# Side-chain swaps in a minibinder for a carboxymuconolactone decarboxylase-like protein

The target is a bacterial carboxymuconolactone decarboxylase-like domain-containing protein.

Target sequence: MPRIPEITDRNEVAEEVRHHADSIIASRGRIQPPYNVLLHSPDIAARTAHLAGYSIYDSLMPMDVKEIAISTAARGLNCEYAFASHISIARDVGVSAETLDVITSGAPTESLATEDRQIIDFVRHILEAPNRVPDTLFSEMESRFGLETLVELTGIVGAYAALACTLNVFEVEAPEER

Starting binder: SSEQERLLREIYRLVARMERVKERKAEGVSDELIAEFDRLFERALEALEELRDLDDVDFDRYYQARFAVDMAEGIH

In silico complex, binder last:
Amino acid sequence: MPRIPEITDRNEVAEEVRHHADSIIASRGRIQPPYNVLLHSPDIAARTAHLAGYSIYDSLMPMDVKEIAISTAARGLNCEYAFASHISIARDVGVSAETLDVITSGAPTESLATEDRQIIDFVRHILEAPNRVPDTLFSEMESRFGLETLVELTGIVGAYAALACTLNVFEVEAPEER
Amino acid sequence: SSEQERLLREIYRLVARMERVKERKAEGVSDELIAEFDRLFERALEALEELRDLDDVDFDRYYQARFAVDMAEGIH
């Protein structure tokens, strides 16, 4: 059970800022976690949803790349809600069982195909001390994605790290697997 | 099987209806549109569960359908 009250009805948001809840309902279909706790600050909730929405629906990166990155970030921050949700999506979009196992366990990536290793290692270096991506890996990532996409991938990691912080602080329970 | 095909058609029909409701919500949210979306989503989840439980389910098609429902609901 979350540490603070859940907001699940748009009428729980003050009328003058309710448009922020409505933008989330329009893009997400309903108020679902983490927006059910974020909506205590409607301005933060809407901007969080907007960035995450761009990352998933509008960014042209392949879904397997996005979901490997998101799942790795969720694992690295010990966010069970985001991890359970996104590891399931990673499976659904075709990420290999071997890659899913490495993300889940935190194991080294040496046995993985280069494409998956690069993303997992990139995210782990962002989140783990000293929080620096090694020069060789950076060059590989820049060559593979180009600057615009690399900035977007980095932004996706940041967006979901912020979501993970919210989910962890307010103790939002992980969903049951479908 | 014919049951698997029926469930898959139903799921994708529900996904398309969910997407149309979201488009209408972008023009103005109402309690009626929220309730309609919730009903469609619940039916989609039920159909996914029935599909998963079939003895002869094609799991690749199941995962594809589950992803489509997740995208229509709105990934957080």

All structures and binding outcomes here are computed predictions, and none has been measured.

## K22V, F67M and D70G

Engineered into the starting binder, these swaps are predicted to loosen binding. The model cannot place the variant reliably, so the starting design remains the incumbent. Originally, K22 lies against target G29, F67 nestles among target M63, I89 and V93, and D70 pairs with target R178. Losing the aromatic ring or putting a flexible glycine in helix 3 could each be costly.

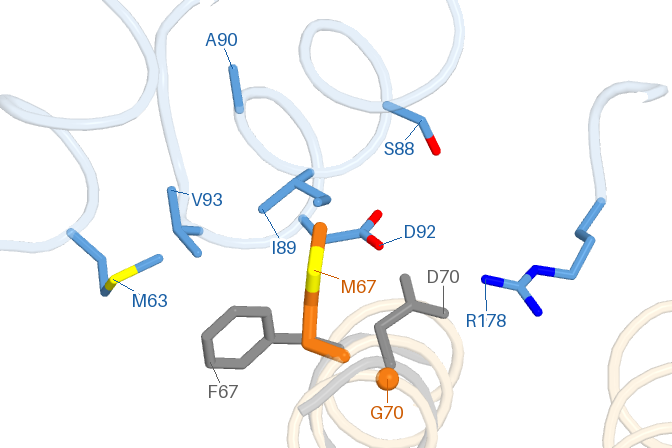
F67M and D70G, overlaid on the earlier pose near target M63, I89, V93 and R178, with old side chains gray, new ones orange and target residues blue. Here and below, any dashes link polar atoms that lie close in one sampled model; a bond that most other predictions lack is treated as absent in the text.

## R66H and E73D

This pair has no predicted effect on binding and is set aside. In helix 3, histidine trades R66's salt bridge to target D92 for a hydrogen bond and avoids the like charge of target R91. The shorter D73 still pairs with target R30 and R178. Gains and losses may simply balance.

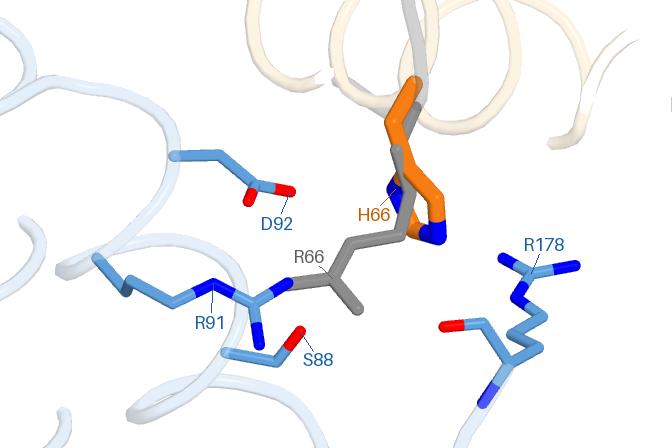
R66H beside target S88, R91, D92 and R178.

## D31Q, F37V and F67I

With these swaps applied, binding is expected to weaken, and the incumbent stays. No dependable pose emerges. D31 has no lasting target partner, whereas F37 covers target G29 and F67 fills the hydrophobic patch around target I89. Smaller, branched side chains may replace those rings poorly.

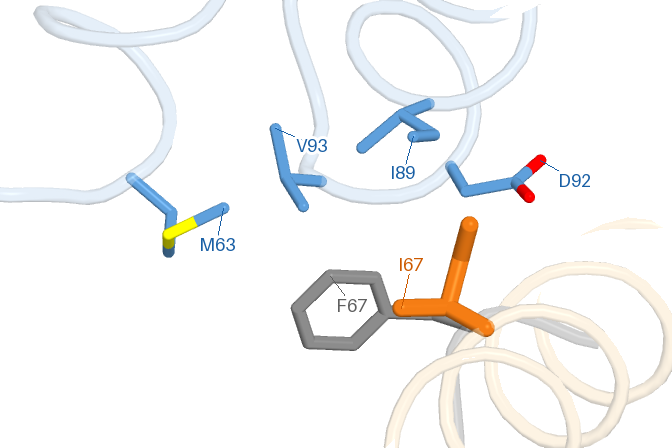
F67I, overlaid on the earlier pose near target M63, I89, D92 and V93.

## A26V, D31E and I34T

This design is a predicted step back from the incumbent and is dropped. Its placement is uncertain. Binder A26 and D31 make little or no contact, but I34, in helix 2, rests on target I25. A polar threonine at that greasy contact is the likeliest culprit, though it is not tested alone.

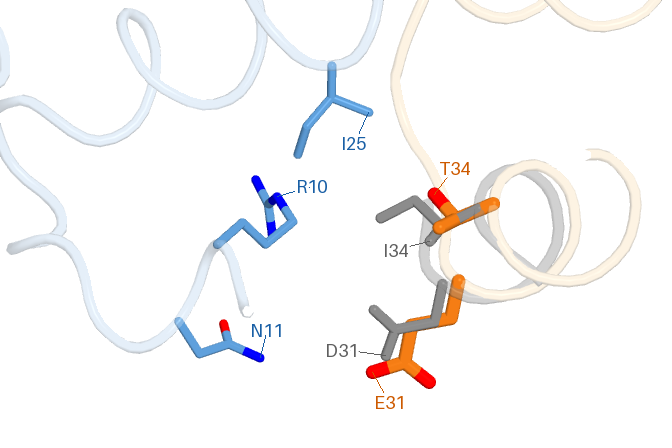
I34T and D31E near target R10, N11 and I25.

## F37H, E73D and H76G

Built into the incumbent, these swaps are predicted to tighten binding greatly, and all are carried forward. H37 keeps a ring against target G29. D73 holds target R30, releases target R178 and adds a backbone hydrogen bond to target G29. At the C-terminus, glycine gives up H76's contacts with target Y81 and H86 and forms a backbone hydrogen bond with target Y35. The tail may settle more easily, but no single swap can take the credit.

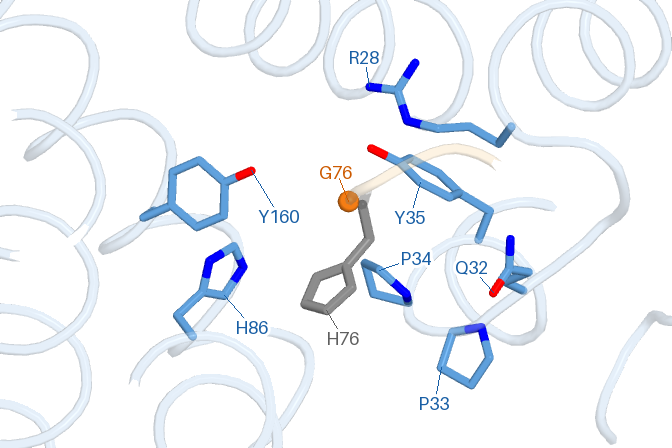
H76G near target R28, Y35, H86 and Y160.

## D70H

The prediction for D70H is favorable, and it joins the incumbent. The helix 3 aspartate pairs with target R178 but sits near the like charge of target D92. Histidine removes that repulsion and hydrogen-bonds to R178's backbone, while binder E42 and E49 take over the salt bridging. The gain plausibly comes from serving the arginine without crowding an acid against D92.

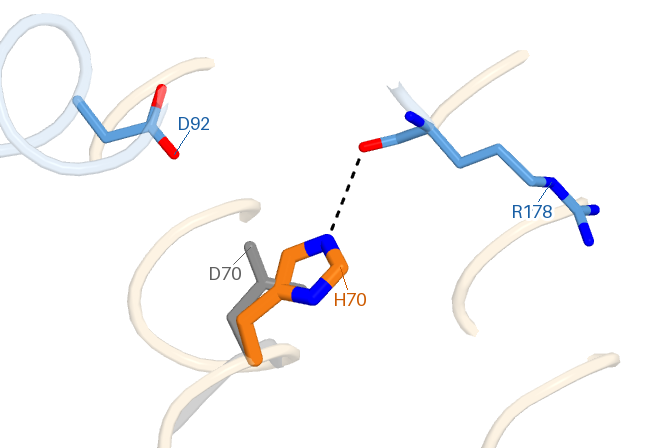
D70H with target D92 and R178.

## E42Q and Y63F

With this pair applied, modelled binding falls sharply, so the incumbent stands. Neutral Q42 loses helix 2's hold on target R178, and the salt bridges from binder E49 to R178 and binder D38 to target R30 also vanish. F63 still lies against target R91 and D92. The lost charge is the more visible explanation, although the missing tyrosine hydroxyl may matter too.

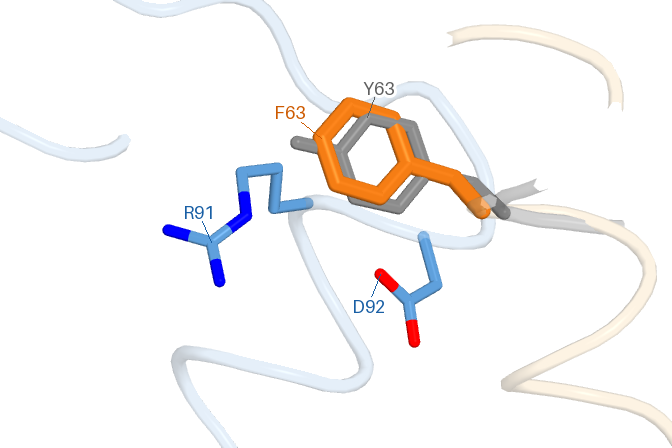
Y63F against target R91 and D92.

## K25A and R66H

This design is a predicted improvement and becomes the incumbent. In helix 1, alanine gives up K25's hydrogen bonds to the backbone of target I25 and G29 but still touches target A26. H66 hydrogen-bonds to target D92 and the backbone of target R178, sacrificing arginine's salt bridges but escaping repulsion from target R91. R66H brought no gain alongside E73D, so the benefit may depend on K25A or on the changed background.

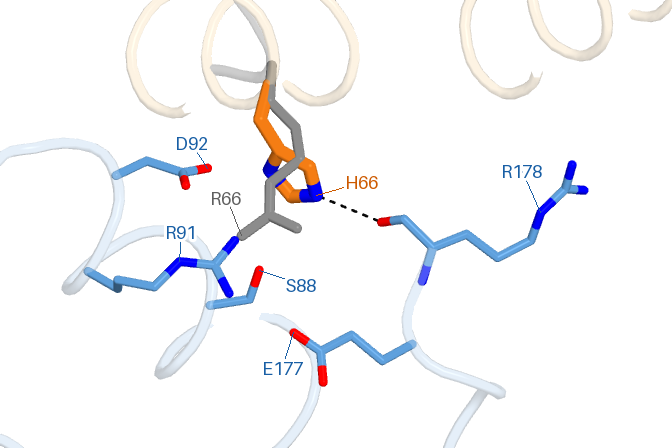
R66H among target S88, R91, D92, E177 and R178.

## H66R and M71F

Introduced into the incumbent, these swaps are predicted to loosen binding, and neither is kept. R66 regains salt bridges to target D92 and E177, along with its awkward proximity to target R91. In helix 3, M71 spans target I56, Y57 and M63, whereas phenylalanine reaches only Y57. A flexible chain may follow this surface better than a rigid ring.

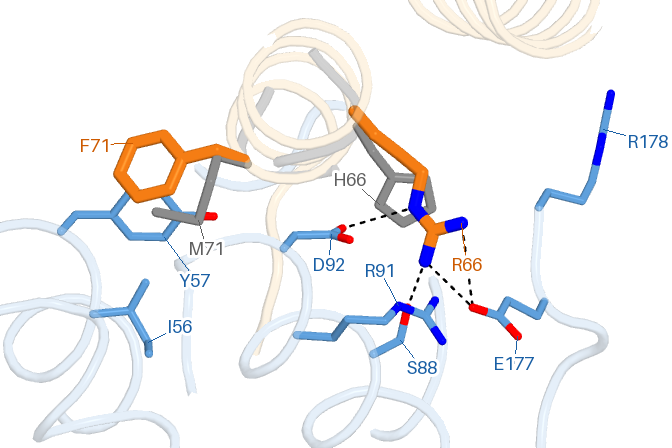
H66R and M71F near target I56, Y57, R91, D92 and E177.

## I75L

I75L is computed to make no real difference, and the incumbent keeps isoleucine. In the C-terminal loop, leucine loses touch with target S85 but retains target H86 and I89 and the backbone hydrogen bond to target Y57. The exact branching seems unimportant.

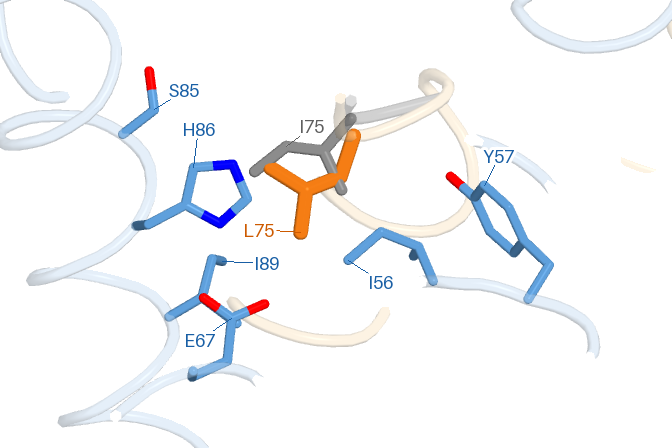
I75L near target Y57, S85, H86 and I89.

## D38E and I75V

With these swaps applied, binding is expected to strengthen, and both pass into the incumbent. In helix 2, the longer E38 lies against target R30, which aspartate only grazes, and binder E49 regains target R178. V75 sheds the contacts with target S85, H86 and I89 but keeps its backbone bond to target Y57. Better reach at position 38 may explain the gain, though a smaller residue at 75 could also help.

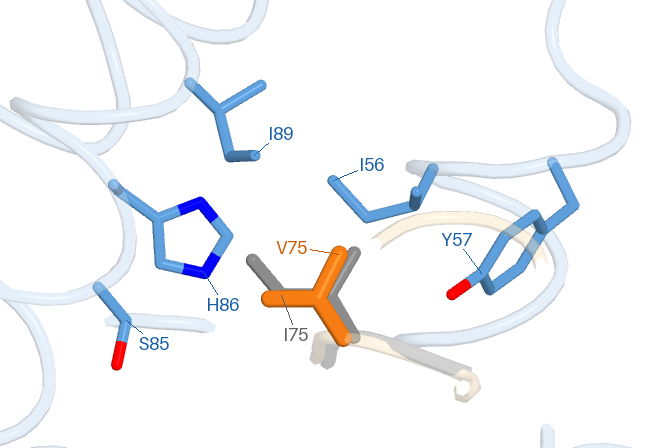
I75V near target Y57, S85, H86 and I89.

## F41E, H66Y and D73N

This design is a large predicted regression and is discarded. It yields no trustworthy pose. In the incumbent, F41 only brushes target R30, H66 links target D92 and R178, and D73 pairs with R30. Asparagine cannot form that salt bridge, tyrosine may be too bulky, and glutamate may disturb the binder's own packing; these effects cannot be separated.

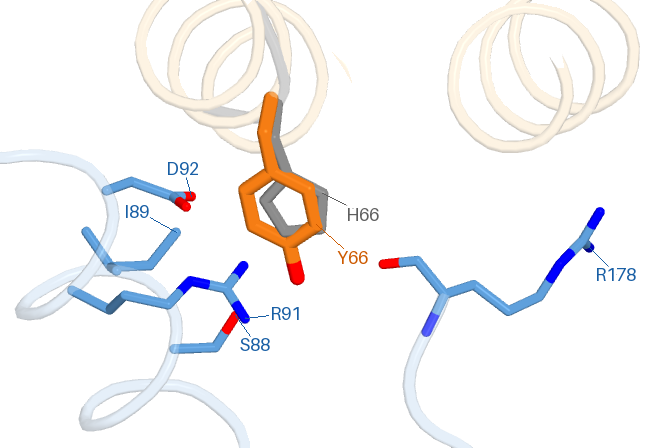
H66Y, overlaid on the earlier pose near target R91, D92 and R178.

## H37D

Engineered into the incumbent, H37D is predicted to weaken binding and is not retained. Aspartate gains a salt bridge to target R30 but loses the ring's contact with target G29, and binder K22 also leaves G29. Glycine exposes a flat stretch of backbone, and covering it appears to be worth more than the added charge pair.

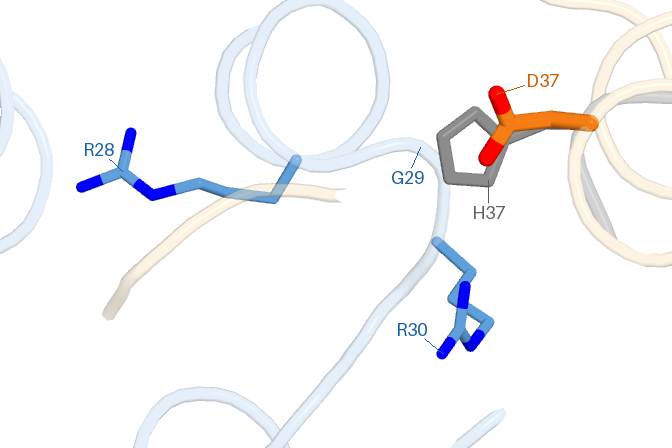
H37D beside target R28, G29 and R30.

## D31N and L45F

The predicted effect of this pair is neutral, leaving the incumbent in place. In helix 2, N31 removes a like-charge approach to target D9, and F45 lies against target R178 as leucine does. Other binder rings close around R178, but its polar links to binder E49 and H70 disappear, perhaps cancelling any benefit.

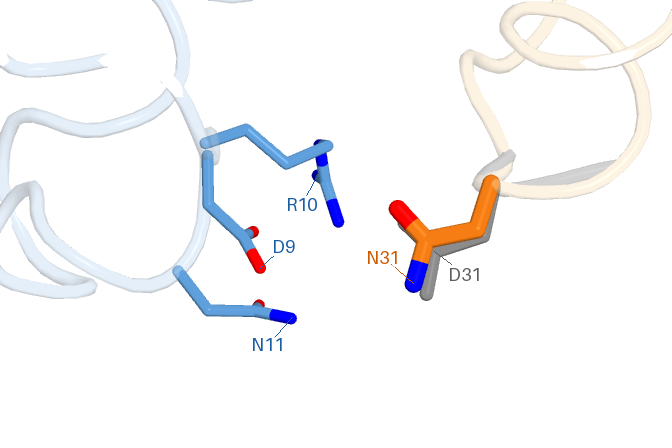
D31N near target D9, R10 and N11.

## G76E

With G76E applied, binding is expected to hold steady, and glycine stays. Glycine bonds to target R28 and Y35 through backbone alone. Glutamate forms a salt bridge with R28, hydrogen-bonds to Y35 and touches target P34 and A52. The richer contacts do not explain the flat result; the cost of burying a charge may offset them.

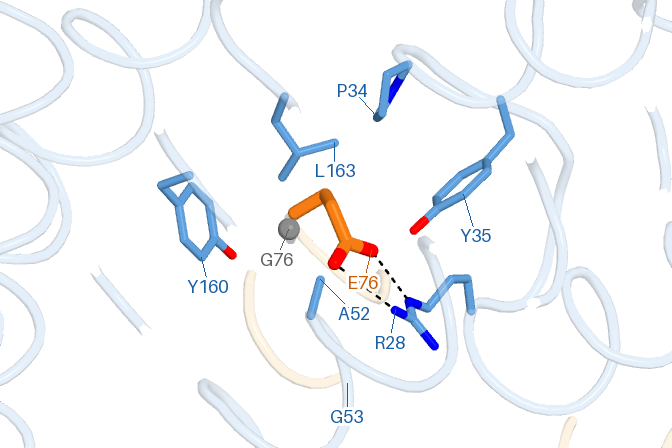
G76E among target R28, P34, Y35, A52 and Y160.

## V29H and D73I

This design falls far behind the incumbent in predicted binding and is abandoned. The model finds no convincing placement. Binder V29, in the loop after helix 1, sits against target D22 and I25, where histidine may fit poorly. Isoleucine at 73 removes the charge that pairs with target R30. Either change could be responsible.

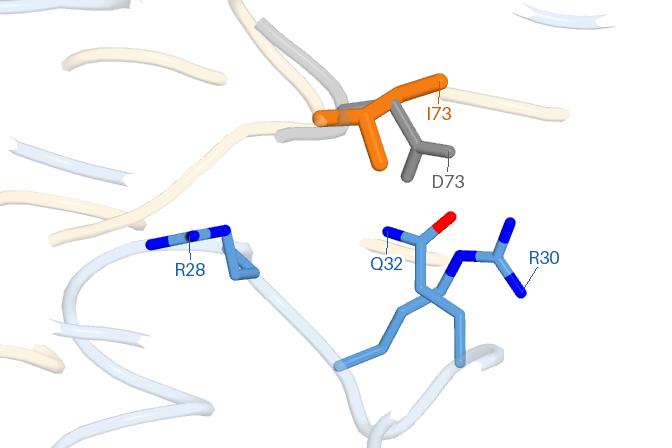
D73I, overlaid on the earlier pose near target R28, R30 and Q32.

## Y63D and H70Y

Placed in the incumbent, these swaps are predicted to loosen binding and go no further. D63 loses tyrosine's contact with target R91 and brings a negative charge up to target D92. Y70 touches target R178 without histidine's hydrogen bond, and binder E42, L45 and E49 all lose that arginine. Both repulsion and a disturbed arginine site are plausible causes.

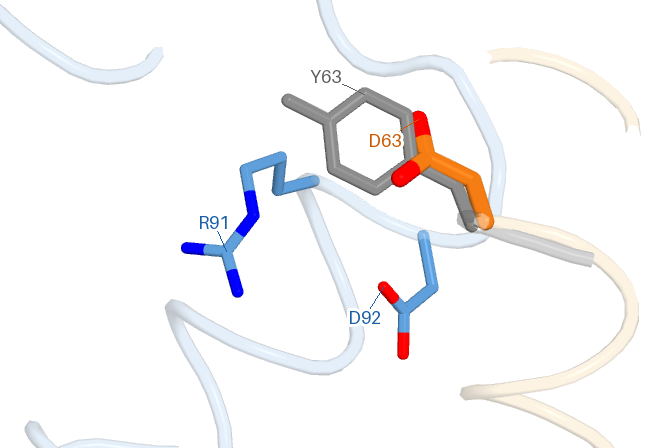
Y63D beside target R91 and D92.

## I34T and M71F

The prediction for this pair is strongly unfavorable, and the incumbent is unchanged. No reliable pose results. The swaps alter I34's contact with target I25 and M71's with target I56, Y57 and M63. Each also appears in an earlier weaker design, suggesting that these hydrophobic fits matter, though neither is isolated.

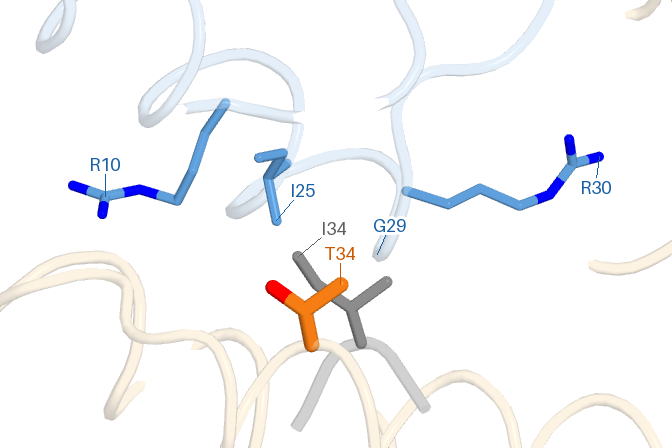
I34T near target R10, I25, G29 and R30.

## What the predictions favor

The best design carries K25A, F37H, D38E, R66H, D70H, E73D, I75V and H76G. It has a confidently modelled interface and is predicted to bind far better than the start.

Final binder: SSEQERLLREIYRLVARMERVKERAAEGVSDELIAEHERLFERALEALEELRDLDDVDFDRYYQAHFAVHMADGVG

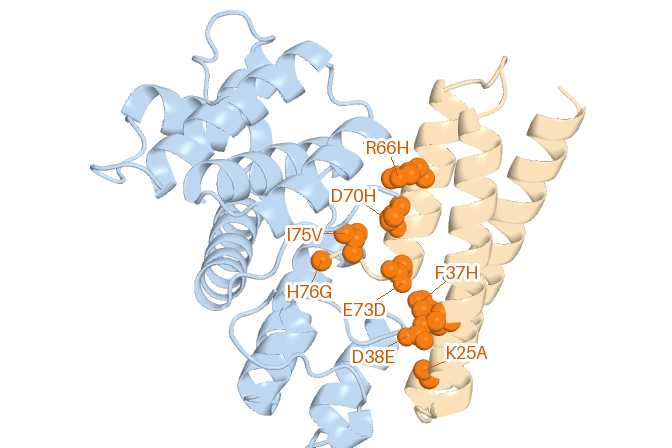
The final complex, with the target pale blue, the binder pale orange and side chains that differ from the start as orange spheres.

The predictions favor keeping the binder's hydrophobic anchors: V29 and I34 against target I25, F67 against target M63, I89 and V93, and flexible M71 along target I56 and Y57. Position 37 prefers a ring over target G29 to an acid. Most of these anchors are changed only in combination, so their individual importance is inferred.

Acids belong where they meet the target's arginines, with binder E38 and D73 at R30 and binder E42, backed by E49, at R178. Near target R91 and D92, where either charge finds a repelling neighbor, the predictions favor binder Y63 and hydrogen-bonding histidines at 66 and 70. The tail is more forgiving: small residues at 75 and 76 suffice, bonding through their backbone.

The changes to avoid are acids beside target D92, loss of charge at binder 42 or 73, and polar or ill-shaped replacements for the anchors. An added salt bridge does not by itself improve predicted binding.